User: The target is a DUF4440 domain-containing protein from Paraburkholderia.

Target sequence: MKSVIRPTFGALLLCLTISPAFAADQDETTLKALEQTWITAITNTDRSTLDKLLDDSFVETAPNGTRRSKSDLLLAPPPPPGSTQTLMDMDVRVSGDTAVVTGINHFRRNPASQPADYSFTDVFVRKPEGWRVISSQMVRR

Starting minibinder: SPKKINIFITFYDMSKQDILDYLEELLEKLAKRAEKDPDEEITINIEVPQKDDKSDKERSTKFQLKFKGKDVKKVLKLVKKLKKQ

Co-folded model of the target and the binder:
């Protein structure tokens, strides 16, 4: 038995809106992935990716209080061979065009080393070309 | 909704066995955690940058493990089997 299905005005009235919860979930996923992109770019000395990710105003504050600019970071050596960086416990807070990402970097210098945990806070701003990081701070836990 | 755990690991200049040792250690810790939350969703995102590749075409191997807390022990067994190959 076949039924006749009439086209409805549903296609005309279809107004796809992205809910605030879905848009925030996309930003959270993107920002967490950018944290790993950043780690990998540092590890690979990928200056092109770092240039796109780091805002020109970028400042990093190291655990000892030393500050590095974007140009300093672009010239920094990679981490030691044999190292592992594990990002965990990340939390993302988005407010308009600003986002704050906090988390733990579980750093091991080599397989035989005792790990060190660093709490990090990274501030991102939304630009037309994507998110860019403007500030990073780490403290030893 | 279930709790979501996202872990992101970058291994630099490490052997296969050292990577698998690290994953075994991590999964053992996750197995203990999962006893209290078997429905949590766990995602492990792994990147292994290419060793000694200094060209603009430098690449990383990317791998993702996604599973529930109740399945951590199964994933641990797989890692242990891979270590024996």
């Amino acid at each position: 038995m076949k039924s006749v299905i009439r086209p409805t005005f549903g296609a005309l009235l279809l107004c796809l809106t992205i809910s605030p919860a879905f848009a925030a979930d996309q930003d959270e996923t993107t920002l967490k992935a950018l944290e790993q992109t950043w780690i990998t770019a540092i590890t690979n000395t990928d200056r092109s990716t770092l240039d796109k990710l780091l805002d020109d105003s970028f400042v990093e504050t190291a655990p000892n209080g030393t500050r590095r600019s974007k140009s300093d970071l672009l010239l920094a050596p990679p981490p030691p061979p044999g190292s592992t960086q594990t990002l965990m416990d990340m939390d993302v807070r988005v407010s308009g065009d600003t986002a704050v990402v906090t988390g733990i970097n579980h750093f091991r210098r080599n397989p035989a080393s005792q790990p060190a945990d660093y709490s990090f806070t990274d501030v991102f701003v939304r630009k037309p070309e994507g998110w860019r990081v403007i500030s990073s701070q780490m403290v030893r836990r | 909704s279930p709790k979501k755990i996202n872990i992101f690991i970058t291994f630099y200049d490490m052997s296969k066995q050292d990577i698998l040792d690290y994953l075994e250690e991590l999964l053992e810790k996750l197995a203990k955690r999962a006893e209290k939350d078997p429905d949590e969703e766990i995602t492990i995102n792994i990147e292994v940058p290419q060793k000694d590749d200094k060209s603009d075409k430098e690449r990383s191997t990317k791998f993702q493990l996604k599973f529930k807390g109740k399945d951590v022990k199964k994933v641990l067994k797989l890692v242990k089997k891979l270590k024996k190959q």

Reply: All structures and binding outcomes here are computed, and none is measured.

User: The first round mutates the binder with Ile9Lys and Glu25Asn. Ile9 lies against target Thr86, its backbone hydrogen-bonded to Gln36, and Glu25 forms a salt bridge with target Arg108. What happens?

Reply: The variant is expected to be a far weaker binder, with no reliable placement. Putting a charge on the contact strand or removing the salt bridge could be responsible. The starting design stays.

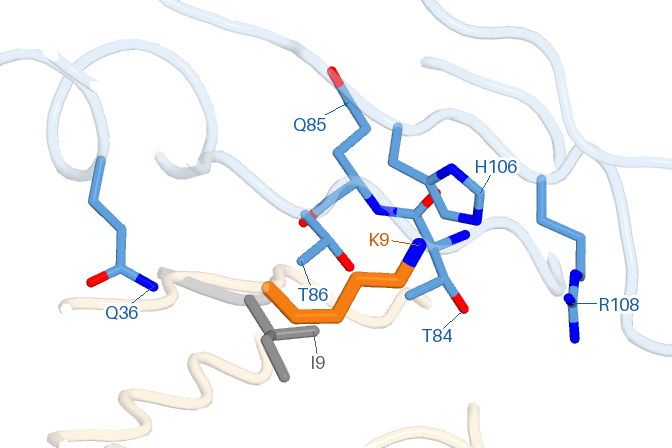
Ile9Lys near target Gln36 and Thr86, overlaid on the earlier pose, with old side chains gray, new ones orange and target residues blue. In every panel, a dashed line is a polar contact in that particular model; the text follows the consensus of the predictions, so the two can differ.

User: What about Phe8Leu with Glu47Asp? Phe8 touches target Lys32, Gln36, Leu87 and Met90, pairing backbones with Leu87. Glu47 meets target Gln36 and hydrogen-bonds to Thr40.

Reply: The pair is predicted to be neutral and is not kept. Leu8 gives up only Lys32, which binder Asn6 now hydrogen-bonds, and Asp47 retains its partners. Both probably preserve enough of the original chemistry.

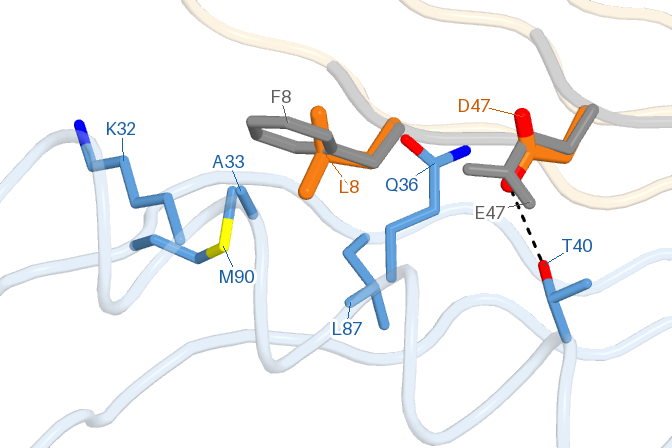
Phe8Leu and Glu47Asp with target Lys32, Gln36, Thr40, Leu87 and Met90.

User: And Ile9His with Glu47Gln, changing the residues beside target Thr86 and Thr40?

Reply: This is a much poorer predicted binder, lacking a dependable pose. Glutamine can still hydrogen-bond, so I suspect the loss of Ile9, though neither mutation is tested alone.

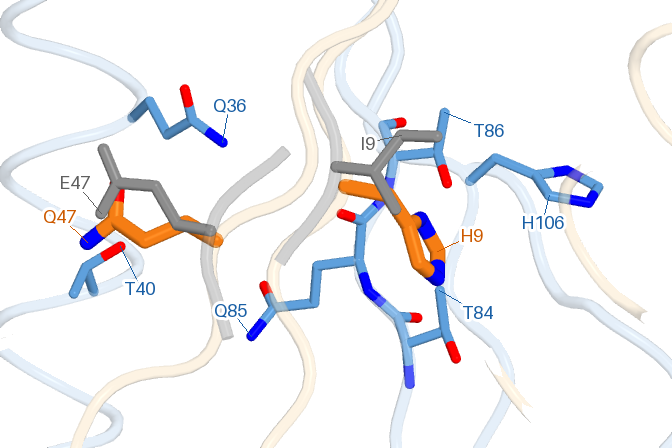
Ile9His and Glu47Gln overlaid on the earlier pose, near target Gln36, Thr40 and Thr86.

User: Next come Met14Ala and Pro49Lys. Met14, in a loop, touches target Gly82, while Pro49, on the second strand, rests against target Thr43 and Asn44.

Reply: The modelled interface deteriorates sharply, leaving no trustworthy pose. Alanine may remove useful packing, or lysine's charge may sit badly against the target helix.

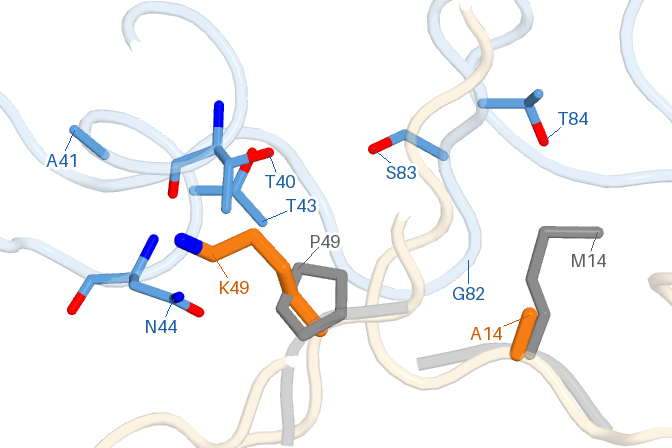
Pro49Lys and Met14Ala overlaid on the earlier pose, near target Thr43, Asn44 and Gly82.

User: How do Ile9Met and Thr10Lys fare? Ile9 covers target Thr86, and Thr10 touches target Ile39 while pairing backbones with Gln85.

Reply: They are far inferior by the score, and the placement is again uncertain. Each Ile9 replacement removes a beta-branched residue, a shape that favors strands. Lysine beside the target's hydrophobic Ile39 is also a plausible cause.

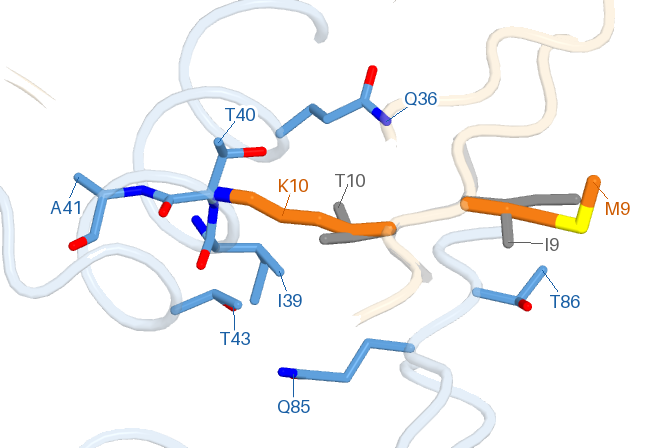
Thr10Lys and Ile9Met overlaid on the earlier pose, near target Ile39, Gln85 and Thr86.

User: What of Thr10Met and Glu47Phe, whose original residues face Ile39 and Thr40 on the target helix?

Reply: They are predicted to be strongly deleterious. Met10 additionally reaches target Thr40 and Thr43, while Phe47 touches Thr40 without a hydrogen bond. Binder Phe8 loses target Lys32 and Met90, and Ile9 loses its bond to Gln36. The added bulk may push the first strand out of position.

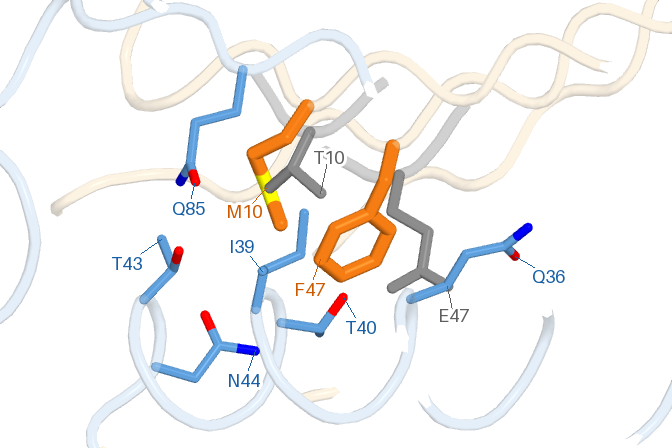
Thr10Met and Glu47Phe with target Gln36, Ile39, Thr40 and Thr43.

User: Now Ile5Tyr and Ser60Thr. Ile5 has no consistent target contact, and Ser60, on the third strand, hydrogen-bonds to target Asn44.

Reply: The modelled interface improves, making this the best design so far. Tyr5 hydrogen-bonds to target Asp89, and Thr60 keeps the Asn44 bond while touching Thr40. Binder Thr10 also bonds to Thr40, although Pro49 leaves Asn44. Tyrosine's reach and threonine's extra methyl could each help.

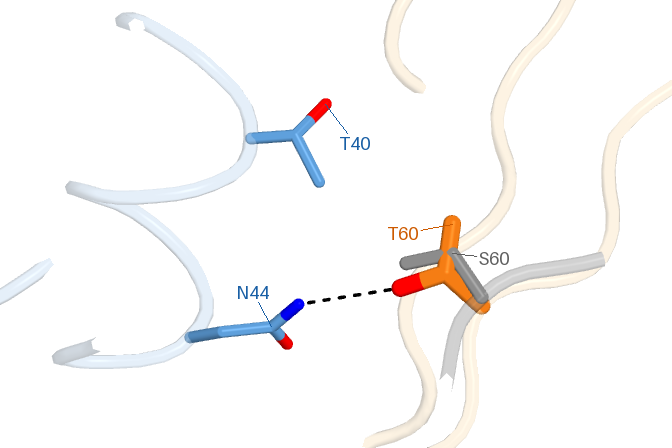
Ser60Thr with target Thr40 and Asn44.

User: On that design, what do Glu25Tyr and Pro49Ile do? Glu25 pairs with target Arg108, and Pro49 now touches target Thr40 and Thr43.

Reply: The result is expected to be a stronger binder and becomes the best design so far. Tyr25 trades the salt bridge for a hydrogen bond to target His106, and Ile49 spans Thr40, Thr43 and Asn44. Binder Tyr12 gains target Pro79, while Thr10 loses its Thr40 bond. Isoleucine plausibly suits both its own strand and the threonine methyls opposite, but the credit cannot be divided.

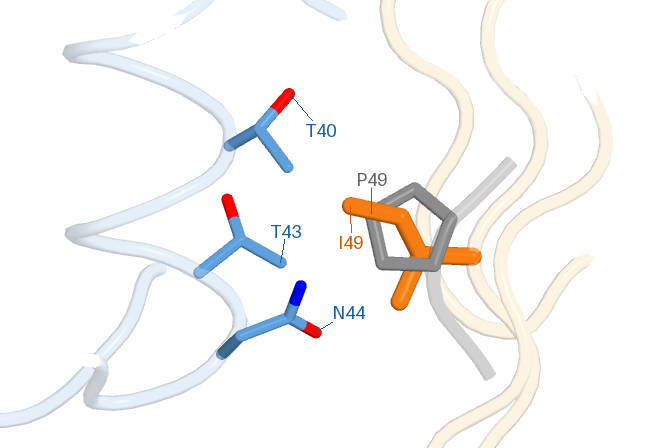
Pro49Ile with target Thr40, Thr43 and Asn44.

User: What about Tyr25Met and Glu47Arg, replacing hydrogen-bond partners of target His106 and Thr40?

Reply: Predicted binding is about the same, so neither is kept. Met25 leans against target Arg108. Arg47 touches Gln36 and Thr40 and hydrogen-bonds to Thr37 and Thr40. The tolerated charge reversal suggests that hydrogen bonding matters more than charge at position 47.

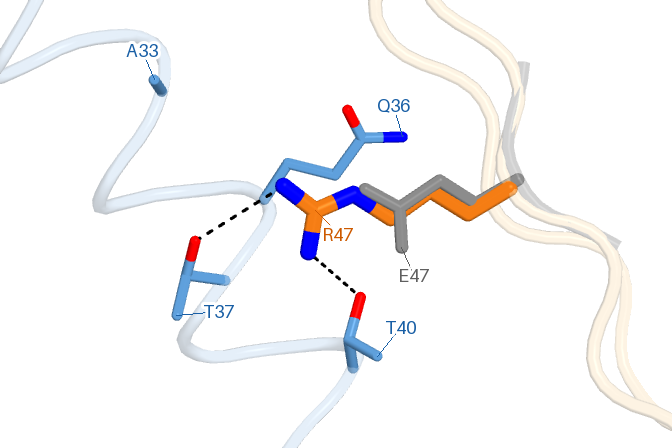
Glu47Arg with target Gln36, Thr37 and Thr40.

User: Then Ile7Tyr and Thr10Leu? Ile7 only grazes target Thr86 and Leu87, and Thr10 sits against target Ile39.

Reply: That gives a poorer predicted binder. Tyr7 reaches target Met88 and Leu10 adds Thr43, but binder Tyr5 loses Asp89 and Ile9 loses its Gln36 bond. As with Thr10Met, new packing may come at the expense of the strand's alignment.

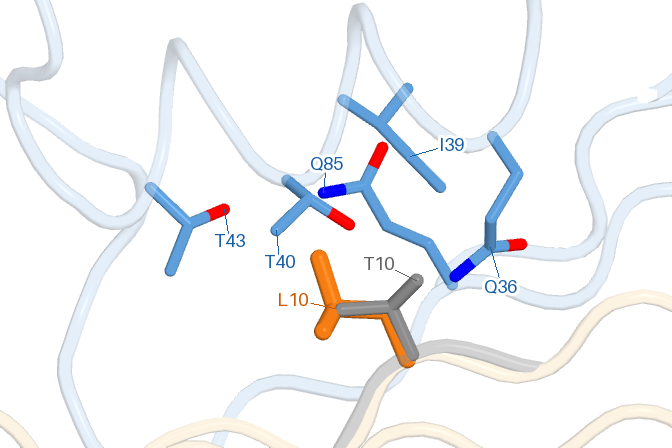
Thr10Leu with target Gln36, Ile39, Thr43 and Gln85.

User: And Asp13His with Asn45Gln? Asp13 touches target Pro81, and Asn45 by now just brushes target Gln36.

Reply: They are level with the best design so far by the score, and are left out. His13 still meets Pro81, and Gln45 has no lasting contact, suggesting that both sites are peripheral. Binder Ile9 loses its Gln36 bond here too, so that loss alone seems not to explain the earlier declines.

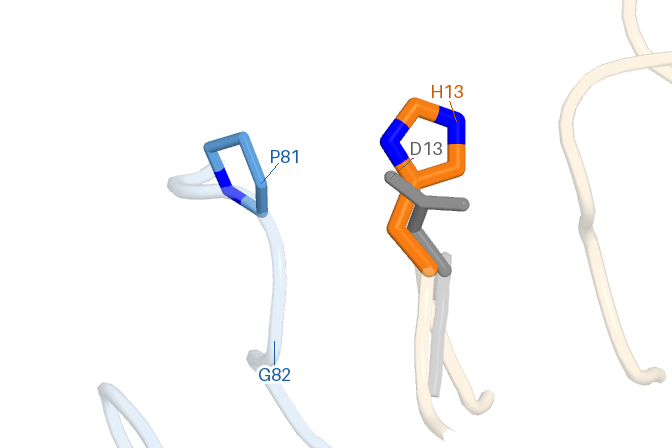
Asp13His with target Pro81 and Gly82.

User: What do Phe8Tyr and Asp18Ser do? Phe8 lies among target Lys32, Gln36, Leu87 and Met90, and Asp18, on the binder's helix, touches target Pro111.

Reply: They are predicted to be neutral and are not adopted. Both retain their contacts. There appears to be room for a hydroxyl on the ring, and no need for a charge beside the proline.

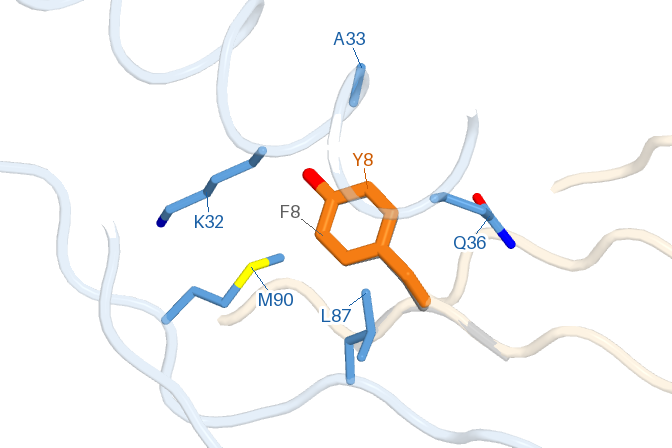
Phe8Tyr with target Lys32, Gln36, Leu87 and Met90.

User: Next are Tyr12His and Glu47Asp. Tyr12 contacts target Thr43 and Pro79 through Pro81, pairing backbones with Gly82 and Ser83. Glu47 bonds to target Thr40.

Reply: The modelled interface holds steady, so the best design so far stands. His12 keeps the pairing and hydrogen-bonds to the backbone of target Pro79 and Pro80, perhaps offsetting its smaller ring. Asp47 preserves the Thr40 bond.

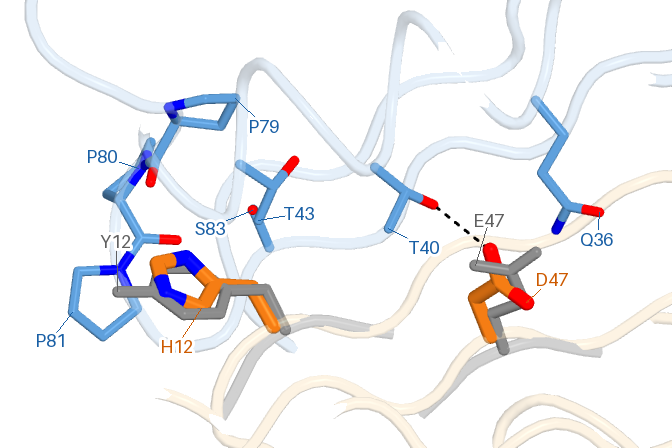
Tyr12His and Glu47Asp with target Thr40, Thr43 and Pro79 through Pro81.

User: And Tyr12His with Asp13Arg, where both original residues touch target Pro81?

Reply: Again, little change in binding is expected, and neither is carried forward. His12 makes the same backbone bonds, and Arg13 stays against Pro81. Position 13 seems indifferent to charge.

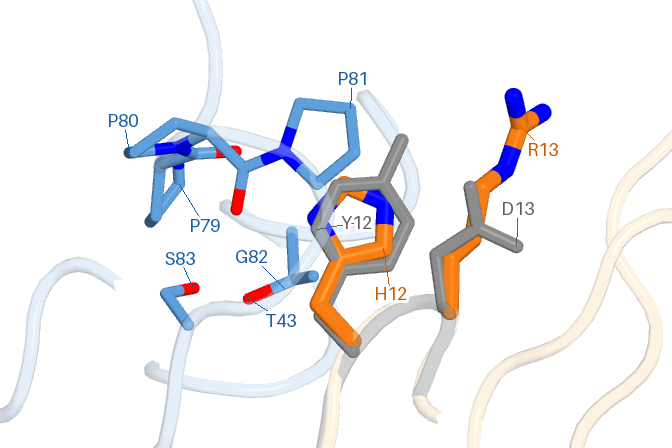
Tyr12His and Asp13Arg with target Pro79, Pro80 and Pro81.

User: How about Phe11Leu and Ile49Phe? Phe11 rests on target Thr84, and Ile49 on target Thr40, Thr43 and Asn44.

Reply: The variant is far inferior by the score and adopts a different pose. Leu11 now meets target Pro80, and Phe49 meets Pro63 and Asn64. A ring at 49 may be too bulky for the original site, or the ring at 11 may be needed there.

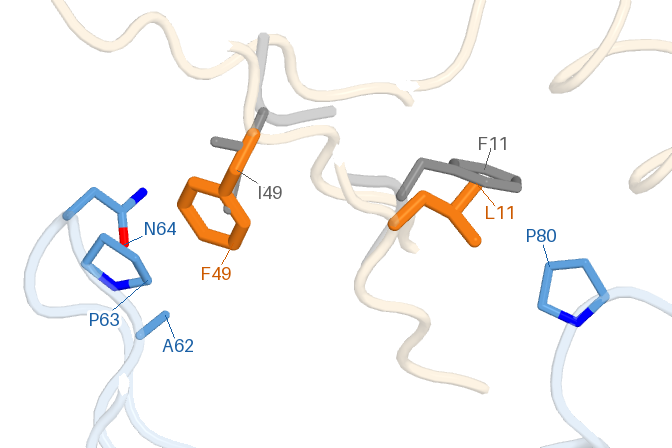
Ile49Phe and Phe11Leu near target Pro63, Asn64 and Pro80, with the old binder overlaid on the new pose.

User: What about Phe8Val and Phe11Val, replacing the rings against target Leu87 and Thr84?

Reply: A weaker binder is predicted. Val8 loses target Lys32, which binder Asn6 picks up, and Val11 still touches Thr84, while binder Tyr12 loses target Pro79. Leu8 gives up Lys32 without evident cost, so valine may simply cover too little surface at one or both positions.

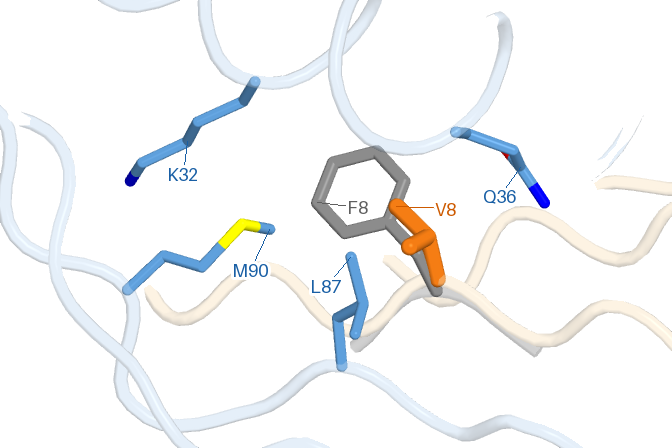
Phe8Val with target Lys32, Gln36, Leu87 and Met90.

User: And Ile7His with Thr10Val? Ile7 skims target Thr86 and Leu87, and Thr10 contacts target Ile39 and Gln85.

Reply: These are predicted to be severely deleterious, with no credible pose. Valine matches threonine's size, so bulk cannot explain every decline involving position 10. Its hydroxyl may matter, or Ile7 may support the binder's fold. No contacts are available to settle it.

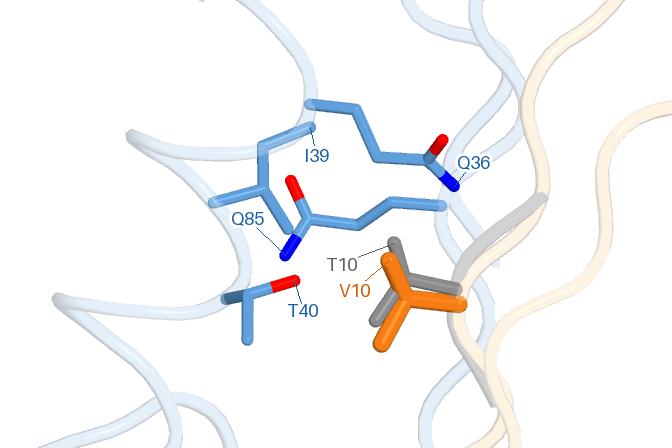
Thr10Val overlaid on the earlier pose, near target Ile39, Thr40 and Gln85.

User: Which design is best overall?

Reply: The one carrying Ile5Tyr, Ser60Thr, Glu25Tyr and Pro49Ile. It is a better predicted binder than the start, with a confidently modelled interface.

Final sequence: SPKKYNIFITFYDMSKQDILDYLEYLLEKLAKRAEKDPDEEITINIEVIQKDDKSDKERTTKFQLKFKGKDVKKVLKLVKKLKKQ

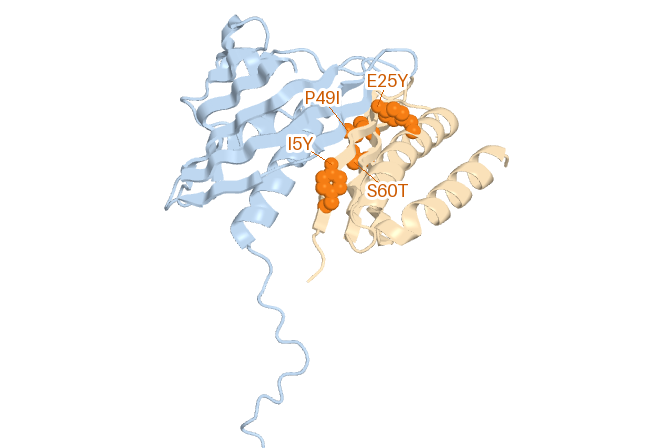
The whole final complex, target pale blue and binder pale orange, with side chains that differ from the start as orange spheres.

User: What does this target want from a binder?

Reply: The predictions favor a strand that pairs, through binder positions 8, 10 and 12, with the target strand from Gly82 to Leu87. Position 8 suits a sizeable hydrophobic side chain such as Phe, Tyr or Leu, and position 12 a polar ring, Tyr or His, beside the target's prolines. Ile7, Ile9, Thr10, Phe11 and Met14 are best retained, since every variant replacing them fares worse, though always with another mutation present.

Against the target helix, they favor a hydrogen-bonding side chain at binder position 47, with Glu, Asp and Arg all tolerated, and compact branched residues at 49 and 60, namely Ile and Thr. At the edges, Tyr5 reaches target Asp89, and Tyr or Met serves at 25, while positions 13, 18 and 45 appear permissive.

They argue against lysine at binder positions 9, 10 and 49, phenylalanine at 47 and 49, and shrinking Phe8 and Phe11 together. Extra contacts alone do not make a better predicted binder when the central strand loses its fit.